User: The target is a bacterial protein containing an Fe-containing alcohol dehydrogenase-like C-terminal domain. Its sequence, which may cover just one domain, is: MVQSKAALFSVLDPNKTFSLPTRQLANGVVDAFVHVMEQYLTYPVNGQVQDRFAEGLLQTLIEIGPKILEDSADYDTRANLMWAASMALNGLIGAGVPQDWSTHLIGHELTALYGIDHARTLAIVLPANLQVRRQEKREKLLQYAARVWQIVEGDEEQRIDAAITRTRTFFEQLGLPTRLSDYGLGETDIEIIITQLKSHNLTQLGEHKTVSLEISREILETSI

The starting design is a 63-residue minibinder: NLFAAAREIVYDHKDDPEEAYDKLEELFEEVFEDGDPTEEDIEQAEEAVFLFHIEFPGFDFFR

The two are predicted to dock like this:
């Protein structure tokens, strides 16, 4: 009883419940990556320090992700993942900047309805979310393309296309399929998901509160 | 699944974070003390705690 209560308390404390060693490491890389993206790919507020920290974390995750597939027991790789995941969630990169979370909140419906792993729901939703909302995220998507992926050639639309493609390809490289259809879901499931979002009053998501049910539907349709 | 149950507790008690916390504790107690928790259960519980923090920023866990 006492030991069990202590374990439950540990699960409920976010500083104690974040754990990388007992989970699929590839899922951990994507989870950390998307947590950073939801605080980074928002509207600009001249958060130079927060942006640089976020960009450094993203670059680190891009470098160590494939290494985890090659040698999941490597101490340095696991340690860097633990550091990156901790920094993604400790409030540092999100302090004083806009935060999105629409990818997470939409993805939560997929976990709740279909039992899809949390990180996999993020891999499905984020690339589609960026595609649908690219106009409102334009400045930061161009910055992301240049600073994280070194995409500097082509016109602005081409660079944004390339950055979204690299993001999707990165998740797939780590073994996480990125389409609803990869999980056996399609158009008929989207209306069920939208009904759940409505029932939970999740109708104005995102850093501008502009992700209505119609925009969430477009995101989900784009992810098929 | 555990995440679905935990999420409904959070959303059913949006105006009462104390009750949401108590209900989550009861749910987690059933899974982690009385059952054989899987790796999926642990991951889902961690995500439910993250959702709790989004919905109830500033809630004091040390009570």
């Amino acid at each position: 009883m006492v030991q069990s209560k202590a374990a439950l308390f540990s699960v409920l404390d976010p500083n104690k419940t974040f754990s990388l060693p007992t989970r699929q490491l590839a899922n951990g890389v994507v989870d950390a990556f998307v947590h950073v993206m939801e605080q980074y790919l928002t509207y600009p507020v001249n958060g130079q320090v927060q942006d640089r920290f976020a960009e450094g974390l993203l670059q680190t995750l891009i470098e160590i992700g494939p290494k985890i597939l090659e040698d999941s027991a490597d101490y340095d790789t696991r340690a860097n993942l633990m550091w990156a995941a901790s920094m993604a969630l400790n409030g540092l990169i999100g302090a004083g900047v806009p935060q999105d979370w629409s990818t997470h909140l939409i993805g939560h419906e997929l976990t709740a309805l279909y039992g899809i792993d949390h990180a996999r729901t993020l891999a499905i939703v984020l690339p589609a979310n960026l595609q649908v909302r690219r106009q409102e995220k334009r400045e930061k998507l161009l910055q992301y393309a240049a600073r994280v992926w070194q995409i500097v050639e082509g016109d602005e639309e081409q660079r944004i296309d390339a950055a979204i493609t690299r993001t999707r390809t990165f998740f797939e490289q780590l073994g996480l399929p990125t389409r609803l259809s990869d999980y056996g879901l399609g158009e008929t499931d989207i209306e069920i998901i939208i009904t759940q979002l409505k029932s939970h009053n999740l109708t104005q998501l995102g850093e501008h509160k502009t992700v209505s049910l119609e925009i969430s539907r477009e995101i989900l349709e784009t992810s098929i | 699944n555990l995440f679905a149950a935990a999420r409904e507790i959070v959303y059913d008690h949006k105006d009462d974070p104390e009750e949401a916390y108590d209900k989550l504790e009861e749910l987690f107690e059933e899974v982690f003390e009385d059952g054989d928790p899987t790796e999926e259960d642990i991951e889902q519980a961690e995500e439910a705690v993250f959702l709790f923090h989004i919905e109830f920023p500033g809630f004091d866990f040390f009570r």

How does it sit on the target?

Reply: The prediction cannot place it with confidence. All structures and effects on binding here are computed, reflecting how a structure prediction model judges the interface, and none is measured. Each trial alters the baseline, the best binder so far.

User: Take K14E, in a binder loop where the lysine has no reliable contacts to read. What happens?

Reply: The modelled interaction gets weaker, so K14 stays. The substitution reverses a charge, but the placement remains uncertain and no contact explains the result.

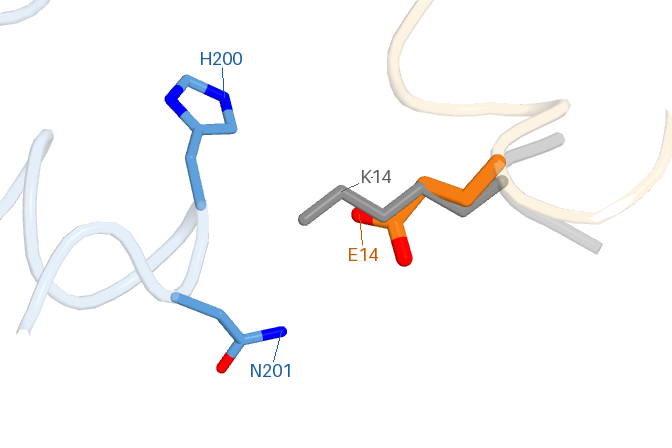
K14E beside target H200 and N201, with the old side chain in gray, the new one in orange and target residues in blue. In every panel, a dashed line is a polar contact in that particular model; a bond that most other predictions lack is treated as absent in the text.

User: What about F28V in the binder's second helix, where the phenylalanine's partners are also unknown?

Reply: This weakens the modelled interaction, and F28 is kept. Again no dependable pose emerges. Valine is smaller and its branched side chain suits helices poorly, either of which might matter.

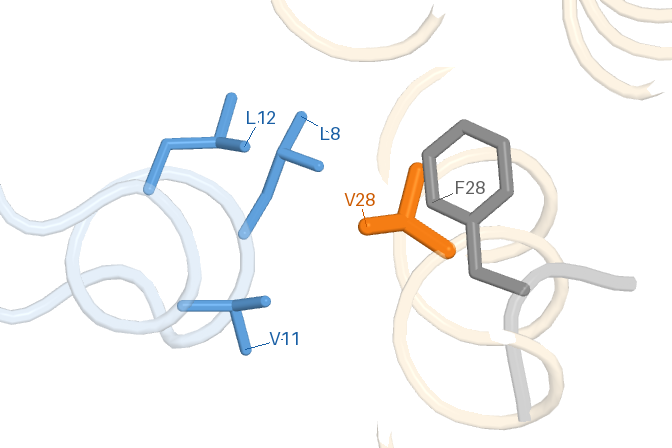
F28V with target L8, V11 and L12.

User: Q44, in the third helix, has no established partner either. How does Q44H do?

Reply: The modelled interaction gets stronger, and Q44H enters the baseline. The binder now has a discernible placement, with histidine grazing target T111. Its flat ring may offer a better surface to rest on, though so light a touch explains little.

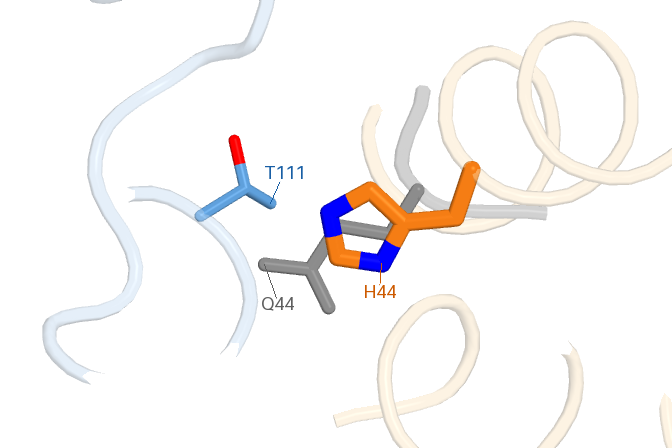
Q44H with target T111.

User: And E25I? That second-helix glutamate makes no consistent contact with the target.

Reply: It strengthens the modelled interaction and is carried forward. Isoleucine lies against target F9, plausibly because a hydrocarbon side chain suits an aromatic surface better than a carboxylate does. The binder also shifts, and its R7 loses a hydrogen bond to target H200, so the gain may not be purely local.

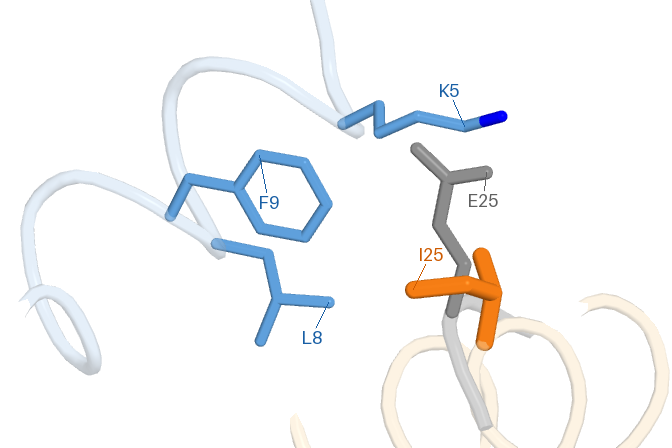
E25I with target K5, L8 and F9.

User: Third-helix E43 sits close to another negative charge, target D117. What does E43Y do?

Reply: The modelled interaction comes out weaker, so E43 remains. Tyrosine removes the like-charge pairing, rests on target H118 and hydrogen bonds to the backbone of H118 and A119. Binder Y21 also gains a hydrogen bond to target K5, but binder F3 loses its contact with target A112. Fitting in the large ring may cost more elsewhere than it earns locally.

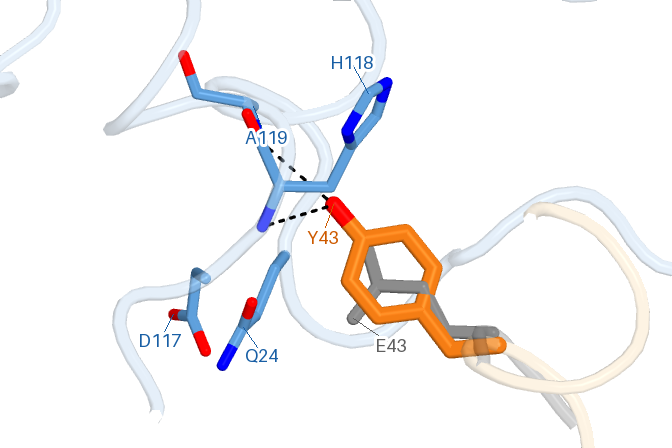
E43Y with target Q24, D117, H118 and A119.

User: F50, also in the third helix, nestles against target H35, L89, W101 and H104. How does F50Y compare?

Reply: The modelled interaction gets much weaker, and the baseline keeps F50. With tyrosine, the binder can no longer be placed reliably. The only addition is a hydroxyl, which suggests that this pocket lacks either room or a hydrogen-bond partner at the ring's tip.

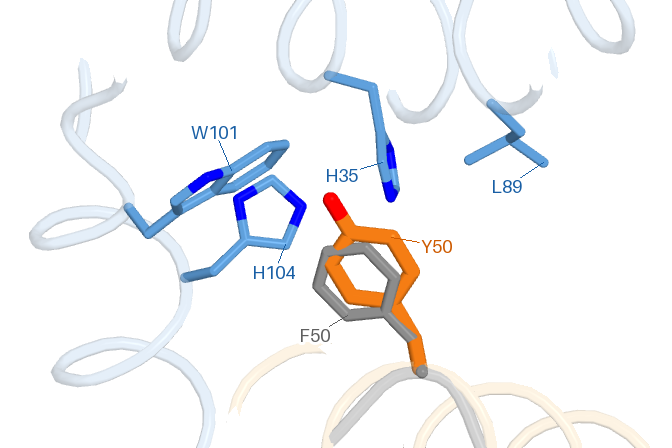
F50Y with target H35, L89, W101 and H104.

User: Further along that helix, H53 has no lasting target contact. What comes of H53R?

Reply: A stronger modelled interaction, so H53R joins the baseline. Arginine itself only brushes target P14. Elsewhere, binder Y21 hydrogen bonds to target K5, binder E39 meets target T22, and binder E43 forms a salt bridge with target R23. The benefit may be indirect, perhaps from adding positive charge to a very acidic binder.

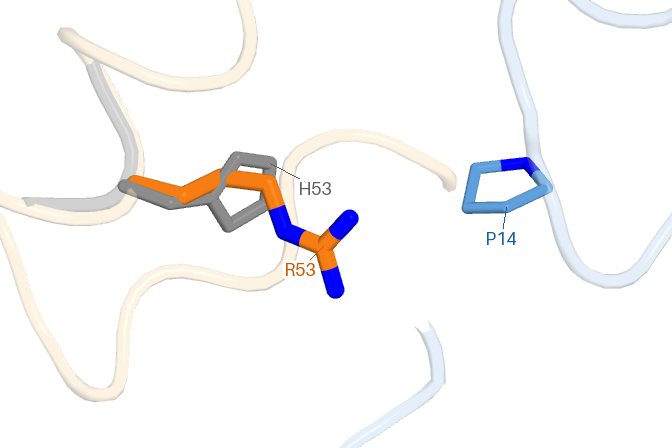
H53R with target P14.

User: Second-helix Y21 now bonds to target K5 and leans on target F9. What about Y21F?

Reply: The modelled interaction weakens, and tyrosine is retained. Phenylalanine cannot make that hydrogen bond and only skims target L12. Binder R7 regains its bond to target H200, but binder I25, F28 and E33 lose their contacts with target F9, L12 and S4, respectively. The hydroxyl may help align this helix.

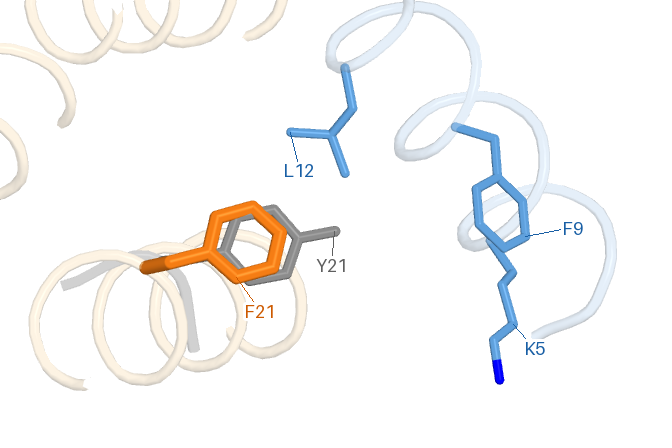
Y21F with target K5, F9 and L12.

User: Consider F32L+E43D. Second-helix F32 rests on target L8, while E43 lies against target R23 and pairs with its charge.

Reply: Together they make the modelled interaction weaker, and neither is adopted. Leucine touches target L8 and V11. The shorter aspartate leaves R23, bonding to the backbone of target H118 and approaching the like charge of target D117. Binder H44 gains packing on target T111, but binder Y21 and E33 lose their hydrogen bonds and A45 leaves target L12. Repulsion could contribute, though the two substitutions cannot be separated.

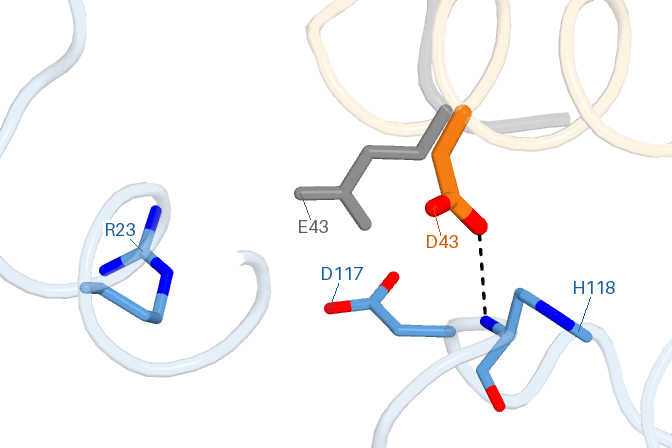
E43D with target R23, D117 and H118.

User: E33, in the second helix, touches and hydrogen bonds to target S4. How does E33D fare?

Reply: The modelled interaction is essentially unchanged, as is the baseline. Aspartate keeps the charge but has less reach and holds no consistent contact. The bond to S4 therefore seems to be worth little.

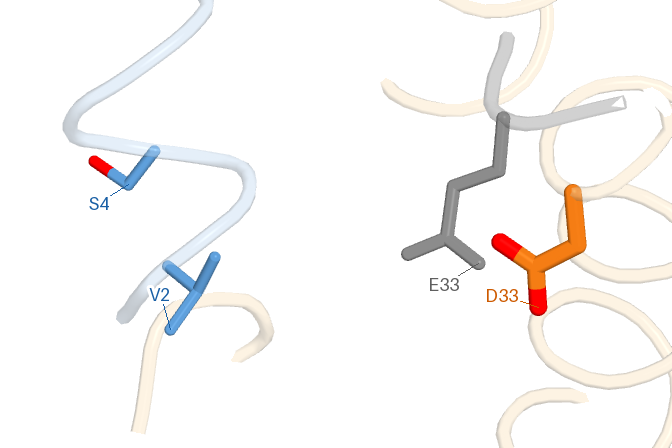
E33D with target V2 and S4.

User: What about E43G, replacing the glutamate paired with target R23?

Reply: The modelled interaction holds about level, so E43 stays. Glycine scarcely reaches R23. Binder Y21 and I42 gain packing on target K5 and V11, while binder E33 loses its bond to target S4. Either the salt bridge adds little or the new packing offsets its loss. Since glycine is tolerated, tyrosine's setback more likely came from what it added than from losing glutamate.

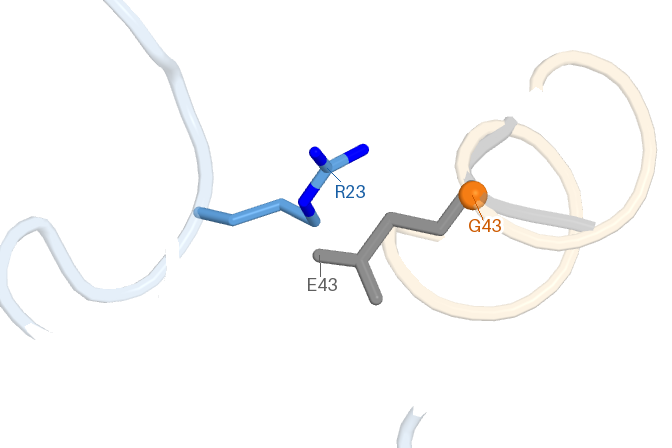
E43G with target R23.

User: Now E47N+F62R. Third-helix E47 packs against and hydrogen bonds to target H108 and H118, near the like charge of target D31. F62, in the binder's tail, covers target F9, L12, D13 and P14.

Reply: The modelled interaction becomes far weaker, and both original residues stay. Asparagine still touches H118 but makes neither hydrogen bond, and arginine finds no stable partner. Binder E39 moves from target T22 to P21, binder E43 bonds to the backbone of target H118, and binder Y21 and E33 lose their hydrogen bonds. The shorter, neutral amide probably serves the histidines poorly, and a charge suits the largely nonpolar patch less than a ring does. Either substitution, or both, could be responsible.

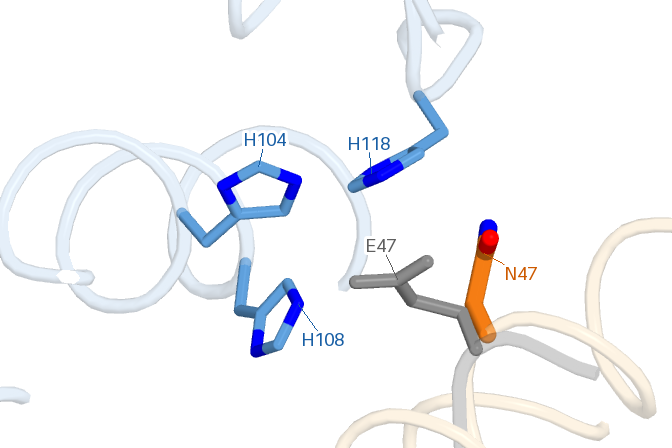
E47N with target H104, H108 and H118.

User: And R7Q+E40Q? First-helix R7 forms a salt bridge with target E109, and third-helix E40 has no regular partner.

Reply: The modelled interaction gets much stronger, and both enter the baseline. Q7 hydrogen bonds to E109 and lies against target H200, while Q40 bonds to the backbone of target G115. Binder H44 settles onto target T111, although binder E39 leaves target T22 and the E43 salt bridge disappears. Glutamine can both donate and accept hydrogen bonds, which may suit these sites, but the credit belongs to the pair.

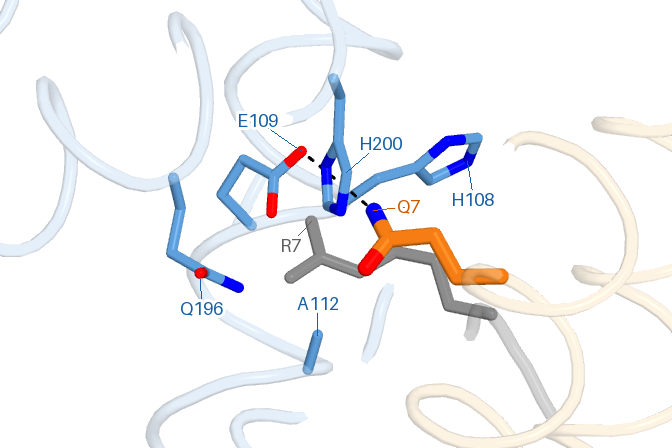
R7Q with target H108, E109, A112, Q196 and H200.

User: On this baseline, E33 only grazes target M1 and S4. What does E33D do here?

Reply: It makes no appreciable difference to the modelled interaction and is not kept. Aspartate lightly brushes target K5 and L8, consistent with a position at the fringe of the interface.

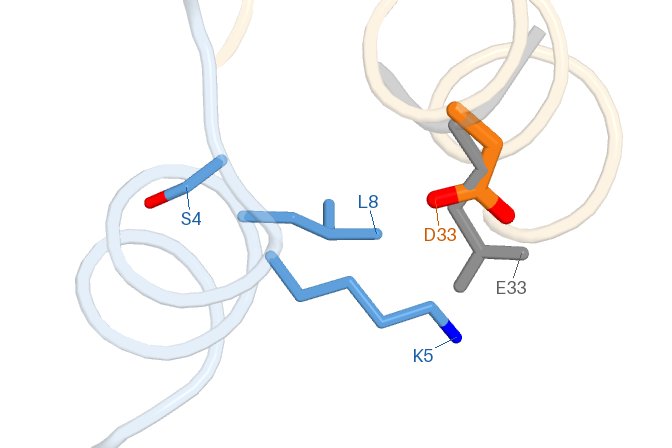
E33D with target S4, K5 and L8.

User: Third-helix I42 just reaches target V11. What about I42R?

Reply: The modelled interaction stays much the same, and I42 remains. Arginine makes an equally faint contact with V11, so the position is probably exposed enough to accept a charge without gaining from it.

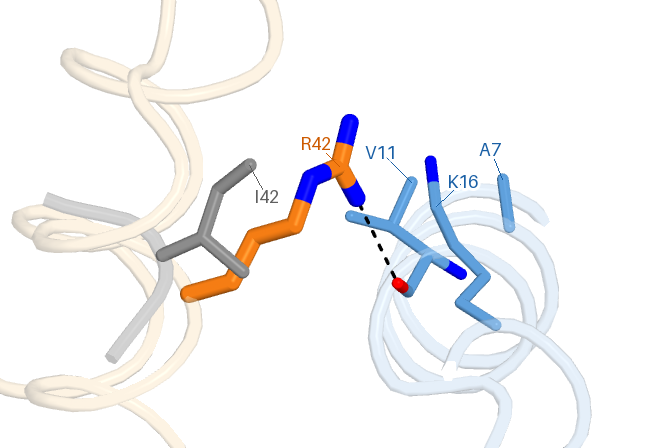
I42R with target A7, V11 and K16.

User: F28 sits against target L8. How does F28M compare?

Reply: There is little change in the modelled interaction, so the baseline stands. Methionine also packs on L8, and binder I25 picks up contact with target K5. A long nonpolar side chain seems able to replace the ring, whereas the shorter valine fell short, albeit in the starting design.

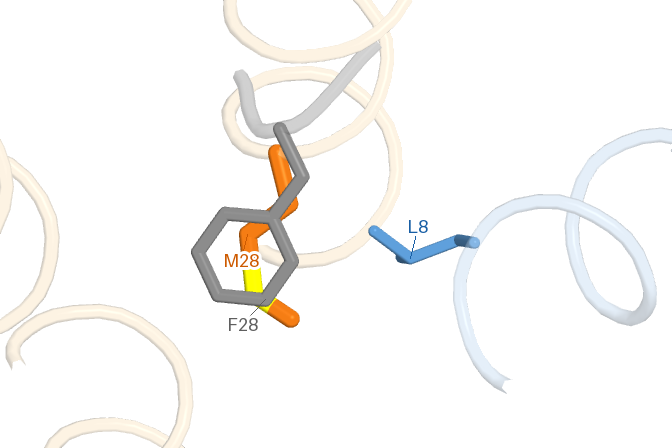
F28M with target L8.

User: F62 now rests on target L12. What happens with F62T?

Reply: The modelled interaction is about as strong as before, and F62 is kept. Threonine has no persistent contact, but binder E8 packs on target H200, binder I25 reaches target L12, and binder E46 bonds to target S19. These may compensate. This makes E47N a likelier cause of the earlier large drop, though threonine is not arginine and the baseline differs.

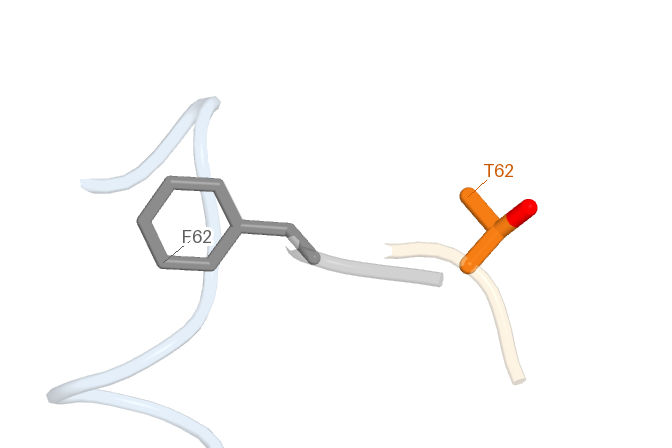
F62T, with the old binder overlaid on the new pose and no target residue near enough to be drawn.

User: Which design comes out best overall?

Reply: The one carrying R7Q+E25I+E40Q+Q44H+H53R, whose modelled interaction is far stronger than the start's and whose interface is predicted with confidence: NLFAAAQEIVYDHKDDPEEAYDKLIELFEEVFEDGDPTEQDIEHAEEAVFLFRIEFPGFDFFR

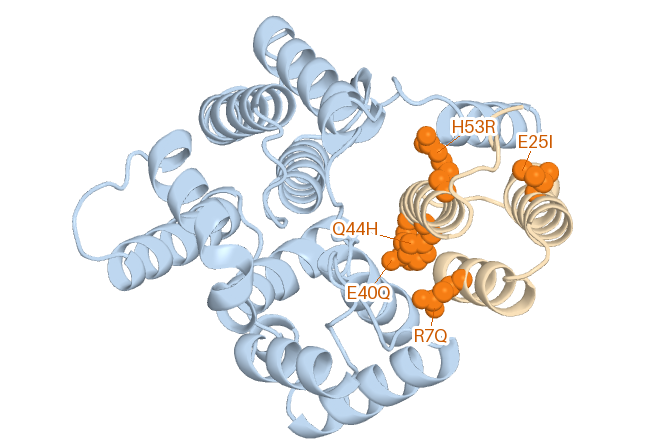
The whole final complex, with the target in pale blue, the binder in pale orange and side chains that differ from the start as orange spheres.

User: What does this target want from a binder?

Reply: The predictions favor a third helix with phenylalanine at binder position 50, against target H35, W101 and H104, and glutamate at 47, bonded to target H108 and H118. The evidence is direct for F50 but comes from a paired substitution for E47. Around them, binder L51, I54 and H44 rest on target H108, W101 and T111, respectively.

The glutamines favored together at binder positions 7 and 40 bond to target E109 and the G115 backbone. The first helix adds ring contacts, with binder F3 on target H108, T111 and A112, and Y11 on target H200 and L202, though neither was varied. On the second helix, binder F28 and F32 cover target L8, and position 28 appears to need a sizeable nonpolar side chain. Binder I25 and R53 are also favored, despite having no firm contacts in the final pose.

The predictions argue against a hydroxyl on binder F50, removing the one on Y21, tyrosine at 43, valine at 28 and glutamate at 14, as well as the pairs F32L+E43D and E47N+F62R. The single substitutions tried at binder positions 33, 42 and 62 are tolerated but bring no predicted gain.